Mutating a nanobody against a Bradyrhizobium protein

The target was a ubiquitin-like protease family profile domain-containing protein from Bradyrhizobium.

Target sequence: MADFLFLPVNDASATDLNRRGSHWSFLLVDRRVRGRLVAYHYDSVLGYNDRFAATIAERVGANLQDAPISQQRNEYDCGVFVVDGTRALVSRLAAGPQPDLNLRNLVVDRRAL

Starting nanobody, numbered sequentially along the chain: QVQLQESGGGLEQPGGSLRLSCATSGVTFSRSRLGWYRQAPGKQRELVATFVNEYNIKYADFVEGRFTISRDNAKNTVYLQMNGLRPEDTAVYYCHALTLPDGSFRKYDYWGQGTQVTVSS

In silico complex, binder last:
């Protein structure tokens, strides 16, 4: 069982097929302590995907926790935040056993799409 | 300390207008989601309007283009311009801030005390 799991979060509804998802965020699930899974929710539009993140956290048996990430200033860059946020966290996880999970100063690069 | 203070409520006739104000302190607008909710007697509190981000606003369907949320960053104030008022708009209106403080892994909801809006039938 991998120690960390990255899960995308989208606001699309499976029960309303006419509603298309318009916003992406992500979870980092820390599974290092069996029976005490924590899912960190990174959302570049604060609070937007909370319900969807809570559903995923419940299904994987993790306690949902907010996590700081820089906030997008437009309506279309959420995917860039997911990609750059994930890359930053992967780099930190590879560098040592106690990664800094705070992305409040994340700088996103649209060119790296 | 985060504080939210609503004002501008009152009694209006159907079709009338009111402008609600929410003076904020201790709120960093770039790291907060600001909006308005309302609660009629015996009903659950419901969203009226919220800033999703600097450029996007969400309105509840019942607003139907009648209300406009705005903000003045220099005054730390959020507004709700309410036009075309109807008796069903009668409620206590609450300013709301969802804040994730710098360096925190916990977001907080803050609510004002509310301002009464009454639209006579």
């Amino acid at each position: 069982m991998a120690d960390f799991l990255f899960l995308p979060v989208n606001d699309a509804s499976a029960t309303d097929l006419n509603r298309r998802g318009s916003h992406w965020s992500f979870l980092l699930v820390d599974r290092r302590v069996r029976g005490r899974l924590v899912a960190y929710h990174y959302d570049s539009v604060l609070g937007y995907n909370d319900r969807f993140a809570a559903t995923i956290a419940e299904r994987v048996g993790a306690n949902l926790q907010d996590a700081p990430i820089s906030q997008q200033r437009n309506e279309y860059d959420c995917g860039v935040f997911v990609v750059d946020g994930t890359r930053a966290l992967v780099s930190r996880l590879a560098a040592g056993p106690q990664p800094d999970l705070n992305l409040r100063n994340l700088v996103v690069d649209r060119r790296a799409l | 300390q985060v504080q939210l203070q609503e004002s501008g409520g009152g009694l209006e006739q159907p079709g009338g207008s009111l402008r609600l104000s929410c003076a904020t302190s201790g709120v960093t607008f770039s790291r907060s989601r600001l909006g308005w909710y309302r609660q009629a007697p015996g009903k659950q509190r419901e969203l009226v309007a919220t800033f999703v981000n600097e450029y996007n606003i969400k309105y509840a369907d019942f607003v139907e283009g009648r209300f406009t949320i705005s903000r003045d960053n220099a005054k730390n104030t959020v507004y709700l311009q309410m036009n075309g008022l109807r008796p069903e708009d009668t409620a206590v209106y609450y300013c709301h801030a969802l804040t994730l403080p710098d360096g925190s892994f916990r977001k907080y909801d803050y609510w004002g005390q509310g301002t009464q809006v009454t639209v006579s039938s």

All structures and binding outcomes here were predicted by computer, and none was measured.

The first mutant, Arg33Tyr/Lys107Arg, changed the nanobody's CDR1 and CDR3 loops. Neither original residue had known partners, because the starting design had no reliable placement on the target. The pair was predicted to destabilize the complex. The mutant was no more clearly placed, so contacts could not explain this, and the start remained the working design.

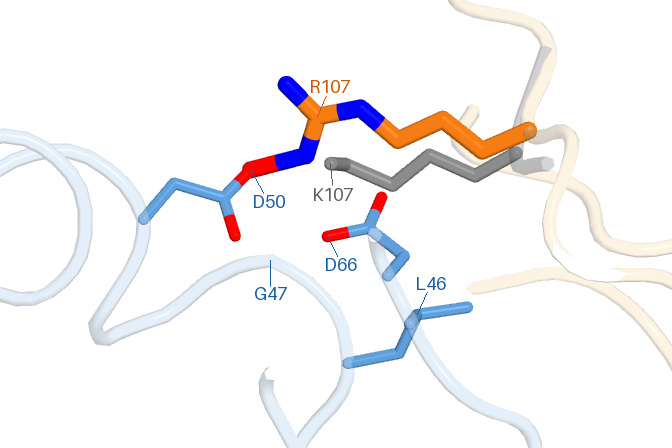
Lys107Arg is shown near target Leu46, Gly47, Asp50 and Asp66, with the old side chain gray, the new one orange and target residues blue. These views use one predicted model apiece and draw its polar contacts as dashes; some don't hold up in repeat predictions, and the text doesn't count them.

Ser30His/Lys107Tyr put rings into CDR1 and CDR3, again at positions with no assignable contacts. It was predicted to destabilize the complex and was dropped. It removed a positive charge, but with the pose still uncertain, neither mutation could be singled out.

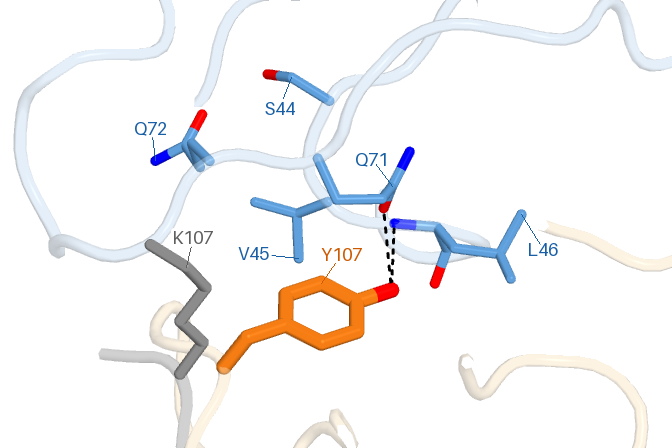
Lys107Tyr is shown near target Val45, Leu46, Gln71 and Gln72, with the old binder superimposed on the new pose.

Ile57Val trimmed one carbon from a CDR2 residue whose partners were likewise unknown. Predicted stability was essentially unchanged, and the working design kept isoleucine. With neither version convincingly docked, this said little about the position.

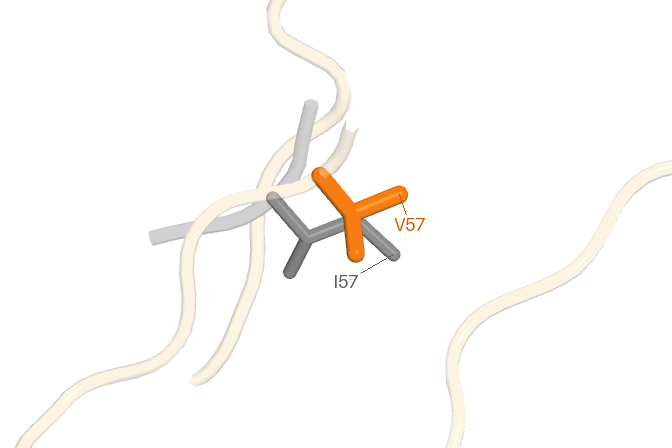
Ile57Val is shown with no target residue close enough to draw.

Thr99Val/Lys107His replaced a hydroxyl with a methyl and a long amine with a mostly neutral ring, at two CDR3 positions lacking defined contacts. The prediction was a destabilized complex, so the start was kept. Again no dependable pose emerged to suggest why.

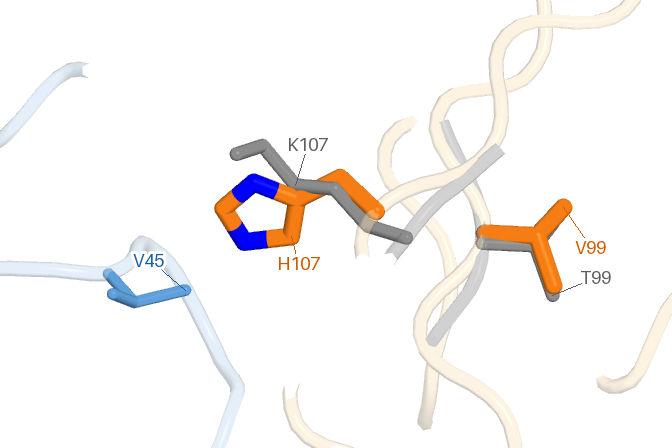
Lys107His and Thr99Val are shown with target Val45, the old binder overlaid on the new pose.

Tyr55Ser/Gly103Asp shrank a CDR2 side chain and added an acid to CDR3, where neither old residue had established partners. This mutant was predicted to stabilize the complex and became the working design. A defined interface appeared, with Ser55 hydrogen bonding to the backbone of target Arg73 and Asp103 forming a salt bridge with target Arg104. Either polar contact might have helped settle the pose, but their effects were not separated.

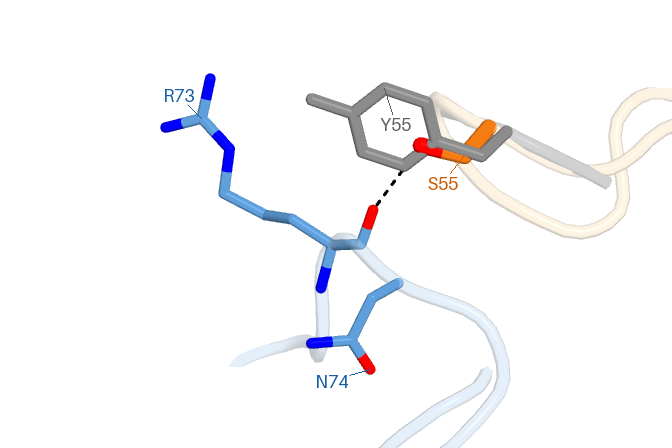
Tyr55Ser is shown beside target Arg73 and Asn74.

Leu100Trp enlarged a CDR3 residue that rested against target Leu46 and Pro68. It was predicted to destabilize the complex severely and was discarded. The pose became unreliable, probably because the broad, rigid indole could not fit where leucine had met those two nonpolar side chains.

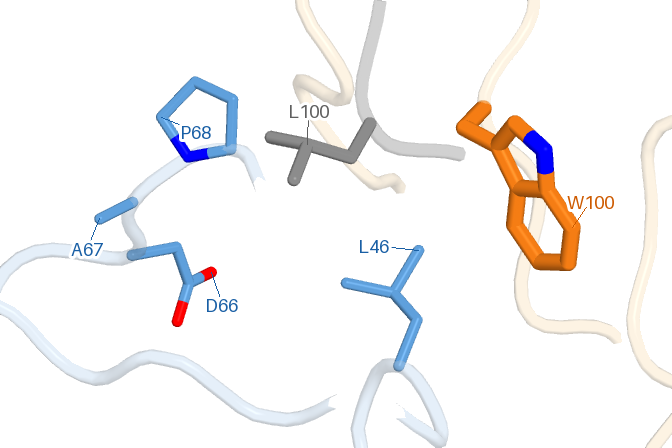
Leu100Trp is shown among target Leu46, Asp66, Ala67 and Pro68.

Lys107Asn altered a CDR3 lysine that formed salt bridges with target Asp50, in a helix, and Asp66, in a strand. It also lay against Asp66 and hydrogen bonded to it through the backbone. A large destabilization was predicted, and lysine stayed. The mutant had no clear placement, and the likely reason was that short, neutral asparagine could neither span the two acids nor offset their charge.

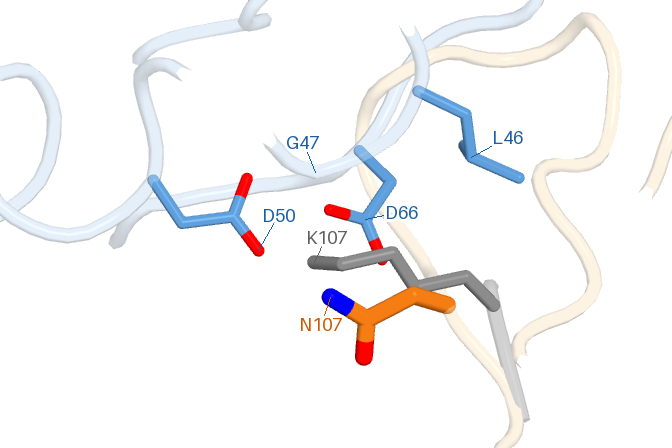
Lys107Asn is shown near target Leu46, Gly47, Asp50 and Asp66, with the mutant superimposed on the earlier pose.

Phe105Val/Lys107Arg changed that same lysine along with a CDR3 phenylalanine that touched target Tyr40, Gln65, Ala67, Pro68, Leu101 and Asn102. Together they were predicted to destabilize the complex greatly, and neither was kept. The defined pose was lost. Valine probably could not cover the ring's wide patch, while arginine preserved the charge but changed its shape, so either could have contributed.

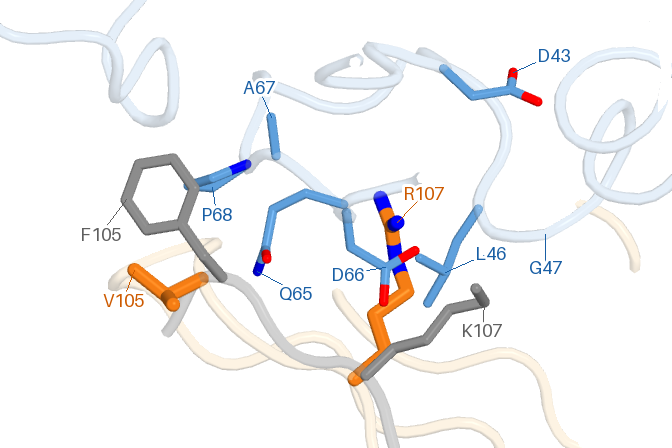
Phe105Val and Lys107Arg are shown near target Leu46, Gln65, Asp66, Ala67 and Pro68, with the mutant overlaid on the earlier pose.

Asn56Pro replaced a CDR2 residue that leaned on target Glu75. It was predicted to stabilize the complex substantially and joined the working design. Proline itself only grazed Glu75, but its neighbors shifted. The nanobody's Asn53 traded a hydrogen bond to the backbone of target Asn74 for bonds to the backbones of Gln71 and Gln72, and Ser55 settled against Asn74. Because proline restricts backbone rotation, it probably held CDR2 in a shape that matched this target loop. A residue could thus matter while making little contact of its own.

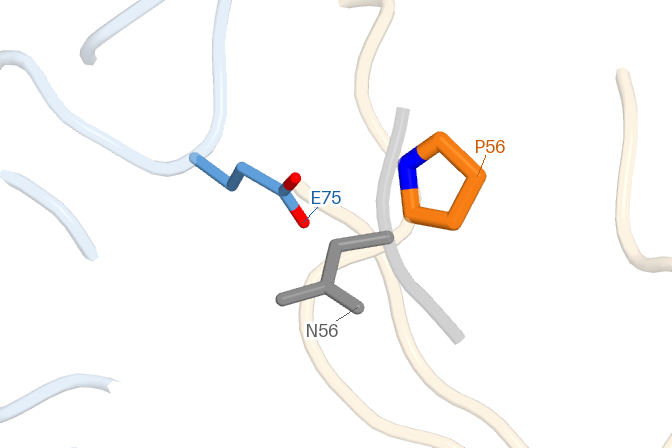
Asn56Pro is shown next to target Glu75.

Pro56Met/Leu98Val replaced that proline, with its faint contact to Glu75, and shortened a CDR3 leucine that lay on target Leu46. The predicted result was a strongly destabilized complex, so both were rejected. No trustworthy pose remained. A more flexible CDR2 and a shorter reach toward Leu46 were both plausible causes.

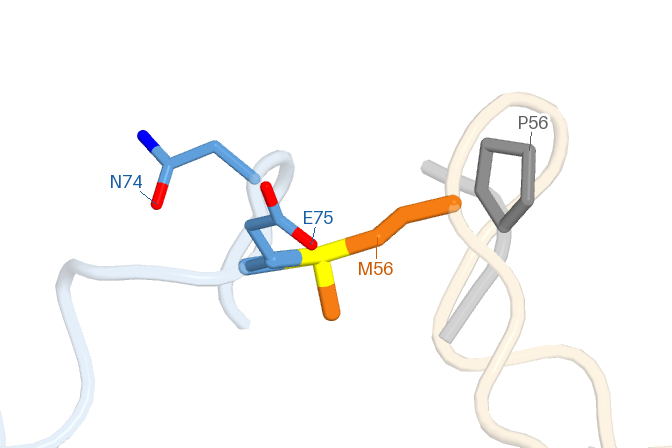
Pro56Met is shown near target Asn74 and Glu75.

Val52Pro/Ser55Tyr changed two CDR2 residues. Val52 had touched target Val45, Gln71 and Gln72, while Ser55 had touched Asn74 and hydrogen bonded to the backbone of Glu75. The mutant was predicted to destabilize the complex and was set aside. Pro52 kept only Val45, and Tyr55 met Gln72 and Asn74 without the serine's hydrogen bond. The nanobody's Asp102 newly touched target Arg104, but this apparently did not offset the losses in CDR2.

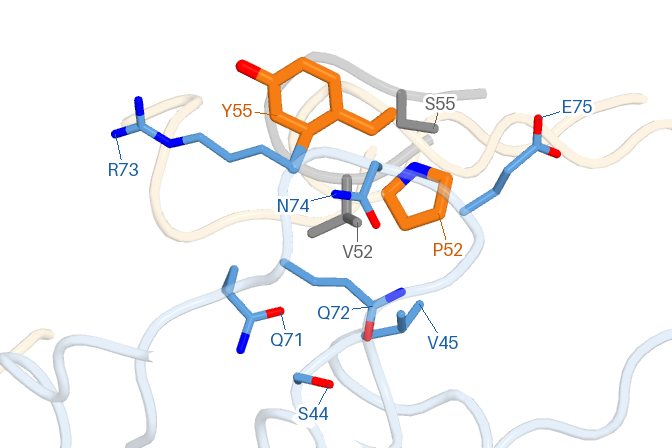
Ser55Tyr and Val52Pro are shown with target Val45 and the loop from Gln71 to Glu75.

Ile57Lys put a charge on the CDR2 residue that now nestled against target Val45 and Tyr48. Predicted stability fell sharply, and isoleucine was retained. Lysine made no lasting contact with the target, presumably because its charged tip preferred water to this hydrophobic patch.

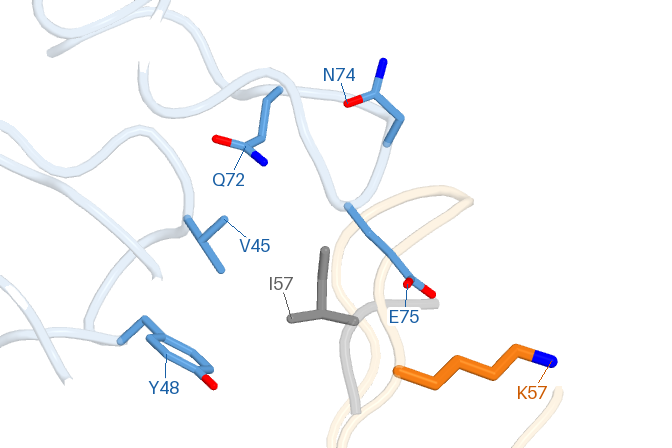
Ile57Lys is shown with target Val45, Tyr48, Gln72, Asn74 and Glu75.

Asn53Phe replaced the CDR2 asparagine that hydrogen bonded to the backbones of target Gln71 and Gln72 and lay against Arg73. It was predicted to destabilize the complex and was not adopted. Phenylalanine still touched Arg73, and the nanobody's Arg31 gained contact with target Arg104, but both hydrogen bonds vanished. A ring with no polar atoms likely left those backbone groups without a partner.

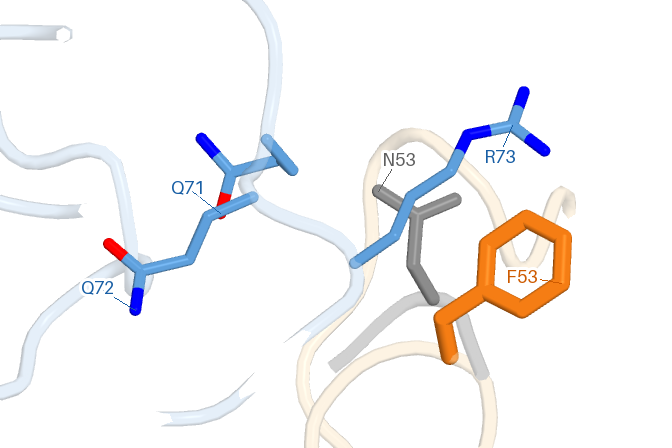
Asn53Phe is shown beside target Gln71, Gln72 and Arg73.

Ile57Arg again changed the isoleucine sitting on target Val45 and Tyr48. It was predicted to destabilize the complex heavily, leaving the working design as it was. Arginine found no stable partner, and the nanobody's Ser55 lost its contact with target Asn74. Together with lysine, this suggested that the site needed nonpolar packing that a long, charged side chain did not supply.

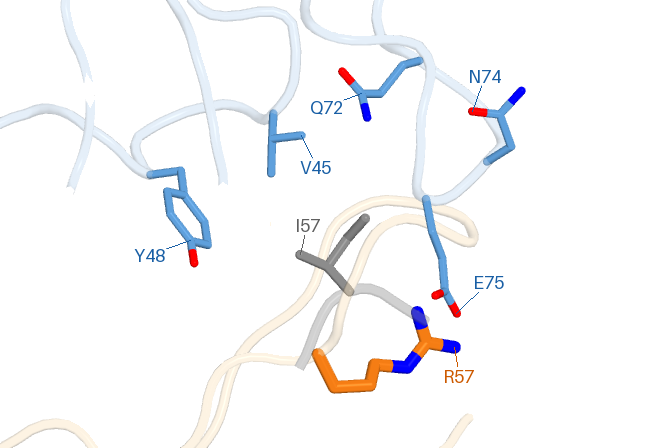
Ile57Arg is shown with target Val45, Tyr48, Gln72, Asn74 and Glu75.

Ser55Tyr/Leu100Ile changed the serine that touched target Asn74 and bonded to the Glu75 backbone, plus the leucine on target Leu46 and Pro68. The pair was predicted to stabilize the complex and became the working design. Tyr55 spread across Val45, Arg73, Asn74 and Glu75, and Ile100 added Asp66 to leucine's partners. The nanobody's Phe105 exchanged a backbone hydrogen bond to Gln65 for a backbone-to-backbone one with Asp66. Its Arg31 met target Arg104, its Val52 left Val45, and its framework Arg71 came near the like-charged target Arg73.

Broader packing probably outweighed the drawbacks, though neither mutation was tested alone. Tyr55 had also been present in the poorly placed start and in the Val52Pro mutant, so its value seemed to depend on the rest of the nanobody.

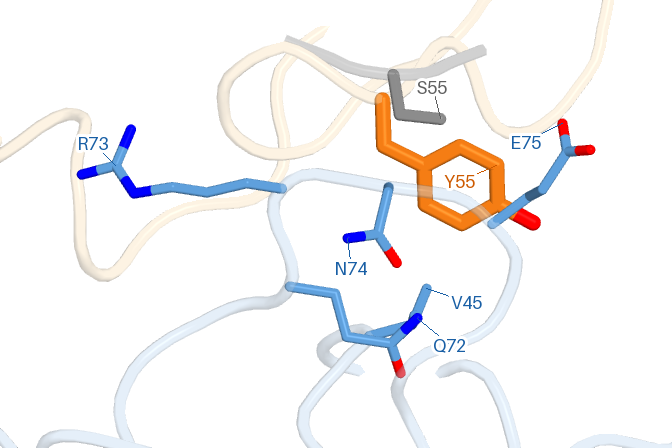
Ser55Tyr is shown against target Val45, Gln72, Arg73, Asn74 and Glu75.

Ser32Asn/Tyr55Gln enlarged a CDR1 serine that only brushed target Gln71 and removed the ring covering Val45 and Arg73 to Glu75. A much less stable complex was predicted, and the mutant was dropped. Its pose was unresolved. Glutamine may have been a poor substitute for the flat ring, but serine had been tolerated there earlier, and crowding by Asn32 was also possible.

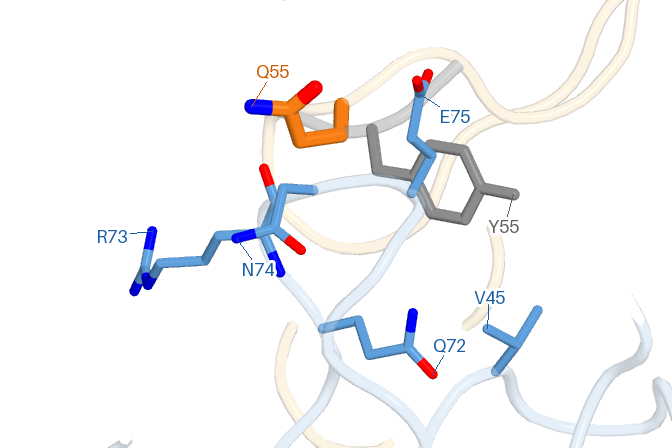
Tyr55Gln is shown near target Val45 and Gln72 to Glu75, with the mutant superimposed on the earlier pose.

Glu54Gly/Tyr55Phe removed a CDR2 glutamate that formed a salt bridge with target Arg73 and took the hydroxyl off the same tyrosine. It was predicted to destabilize the complex markedly and was not kept. Gly54 merely skimmed the loop from Gln72 to Glu75, while Phe55 lost Arg73 and gained Tyr48. The nanobody's Val52 regained Val45 and its Arg71 no longer sat near Arg73, but Ile100 and Phe105 lost their packing and hydrogen bond, respectively, with Asp66. The missing salt bridge and glycine's flexibility were likely causes, although the hydroxyl's role was not isolated.

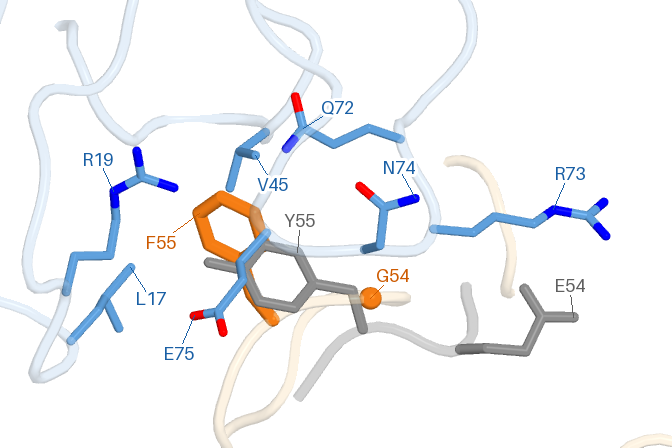
Tyr55Phe and Glu54Gly are shown with target Val45 and Gln72 to Glu75 among the surrounding residues.

The best design overall came from the Ser55Tyr/Leu100Ile mutant. With position 55 back to tyrosine, it differed from the start only by Asn56Pro/Leu100Ile/Gly103Asp, yet it had a confident pose and was predicted to form a far more stable complex.

Final nanobody sequence: QVQLQESGGGLEQPGGSLRLSCATSGVTFSRSRLGWYRQAPGKQRELVATFVNEYPIKYADFVEGRFTISRDNAKNTVYLQMNGLRPEDTAVYYCHALTIPDDSFRKYDYWGQGTQVTVSS

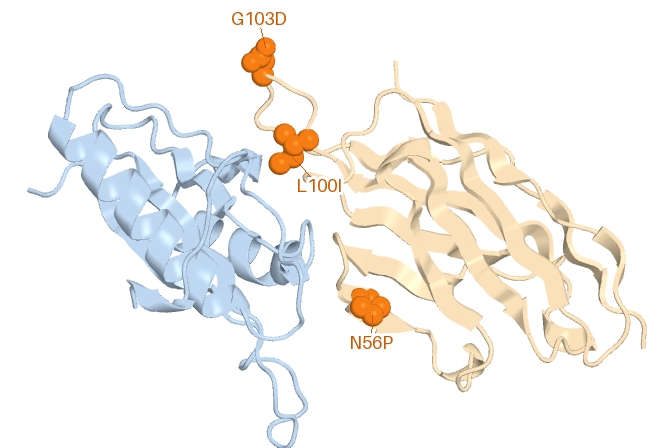
The final complex is shown with the target pale blue, the binder pale orange and the side chains that differ from the start as orange spheres.

In CDR3, the predictions favored lysine at 107 between target Asp50 and Asp66, an aromatic ring at 105 over the patch around Tyr40, Pro68 and Leu101, and medium-sized aliphatic residues at 98 and 100 against Leu46, whose backbone also bonded to the nanobody's Arg33. Asp103 was carried along, but its early salt bridge was not among the final contacts.

In CDR2, they favored hydrophobic Ile57 on target Val45 and Tyr48, and a close fit to the loop from Gln71 to Glu75. That meant a hydrogen-bonding amide at 53, an acid at 54 facing Arg73, tyrosine at 55 in this setting, and a shape-setting proline at 56. The support for positions 54, 55, 98 and 105 came only from modelled contacts and paired mutations. The clearest things to avoid, each predicted to destabilize the complex on its own, were a positive charge at 57, a bulky ring at 100, a short neutral residue at 107 and a nonpolar ring at 53.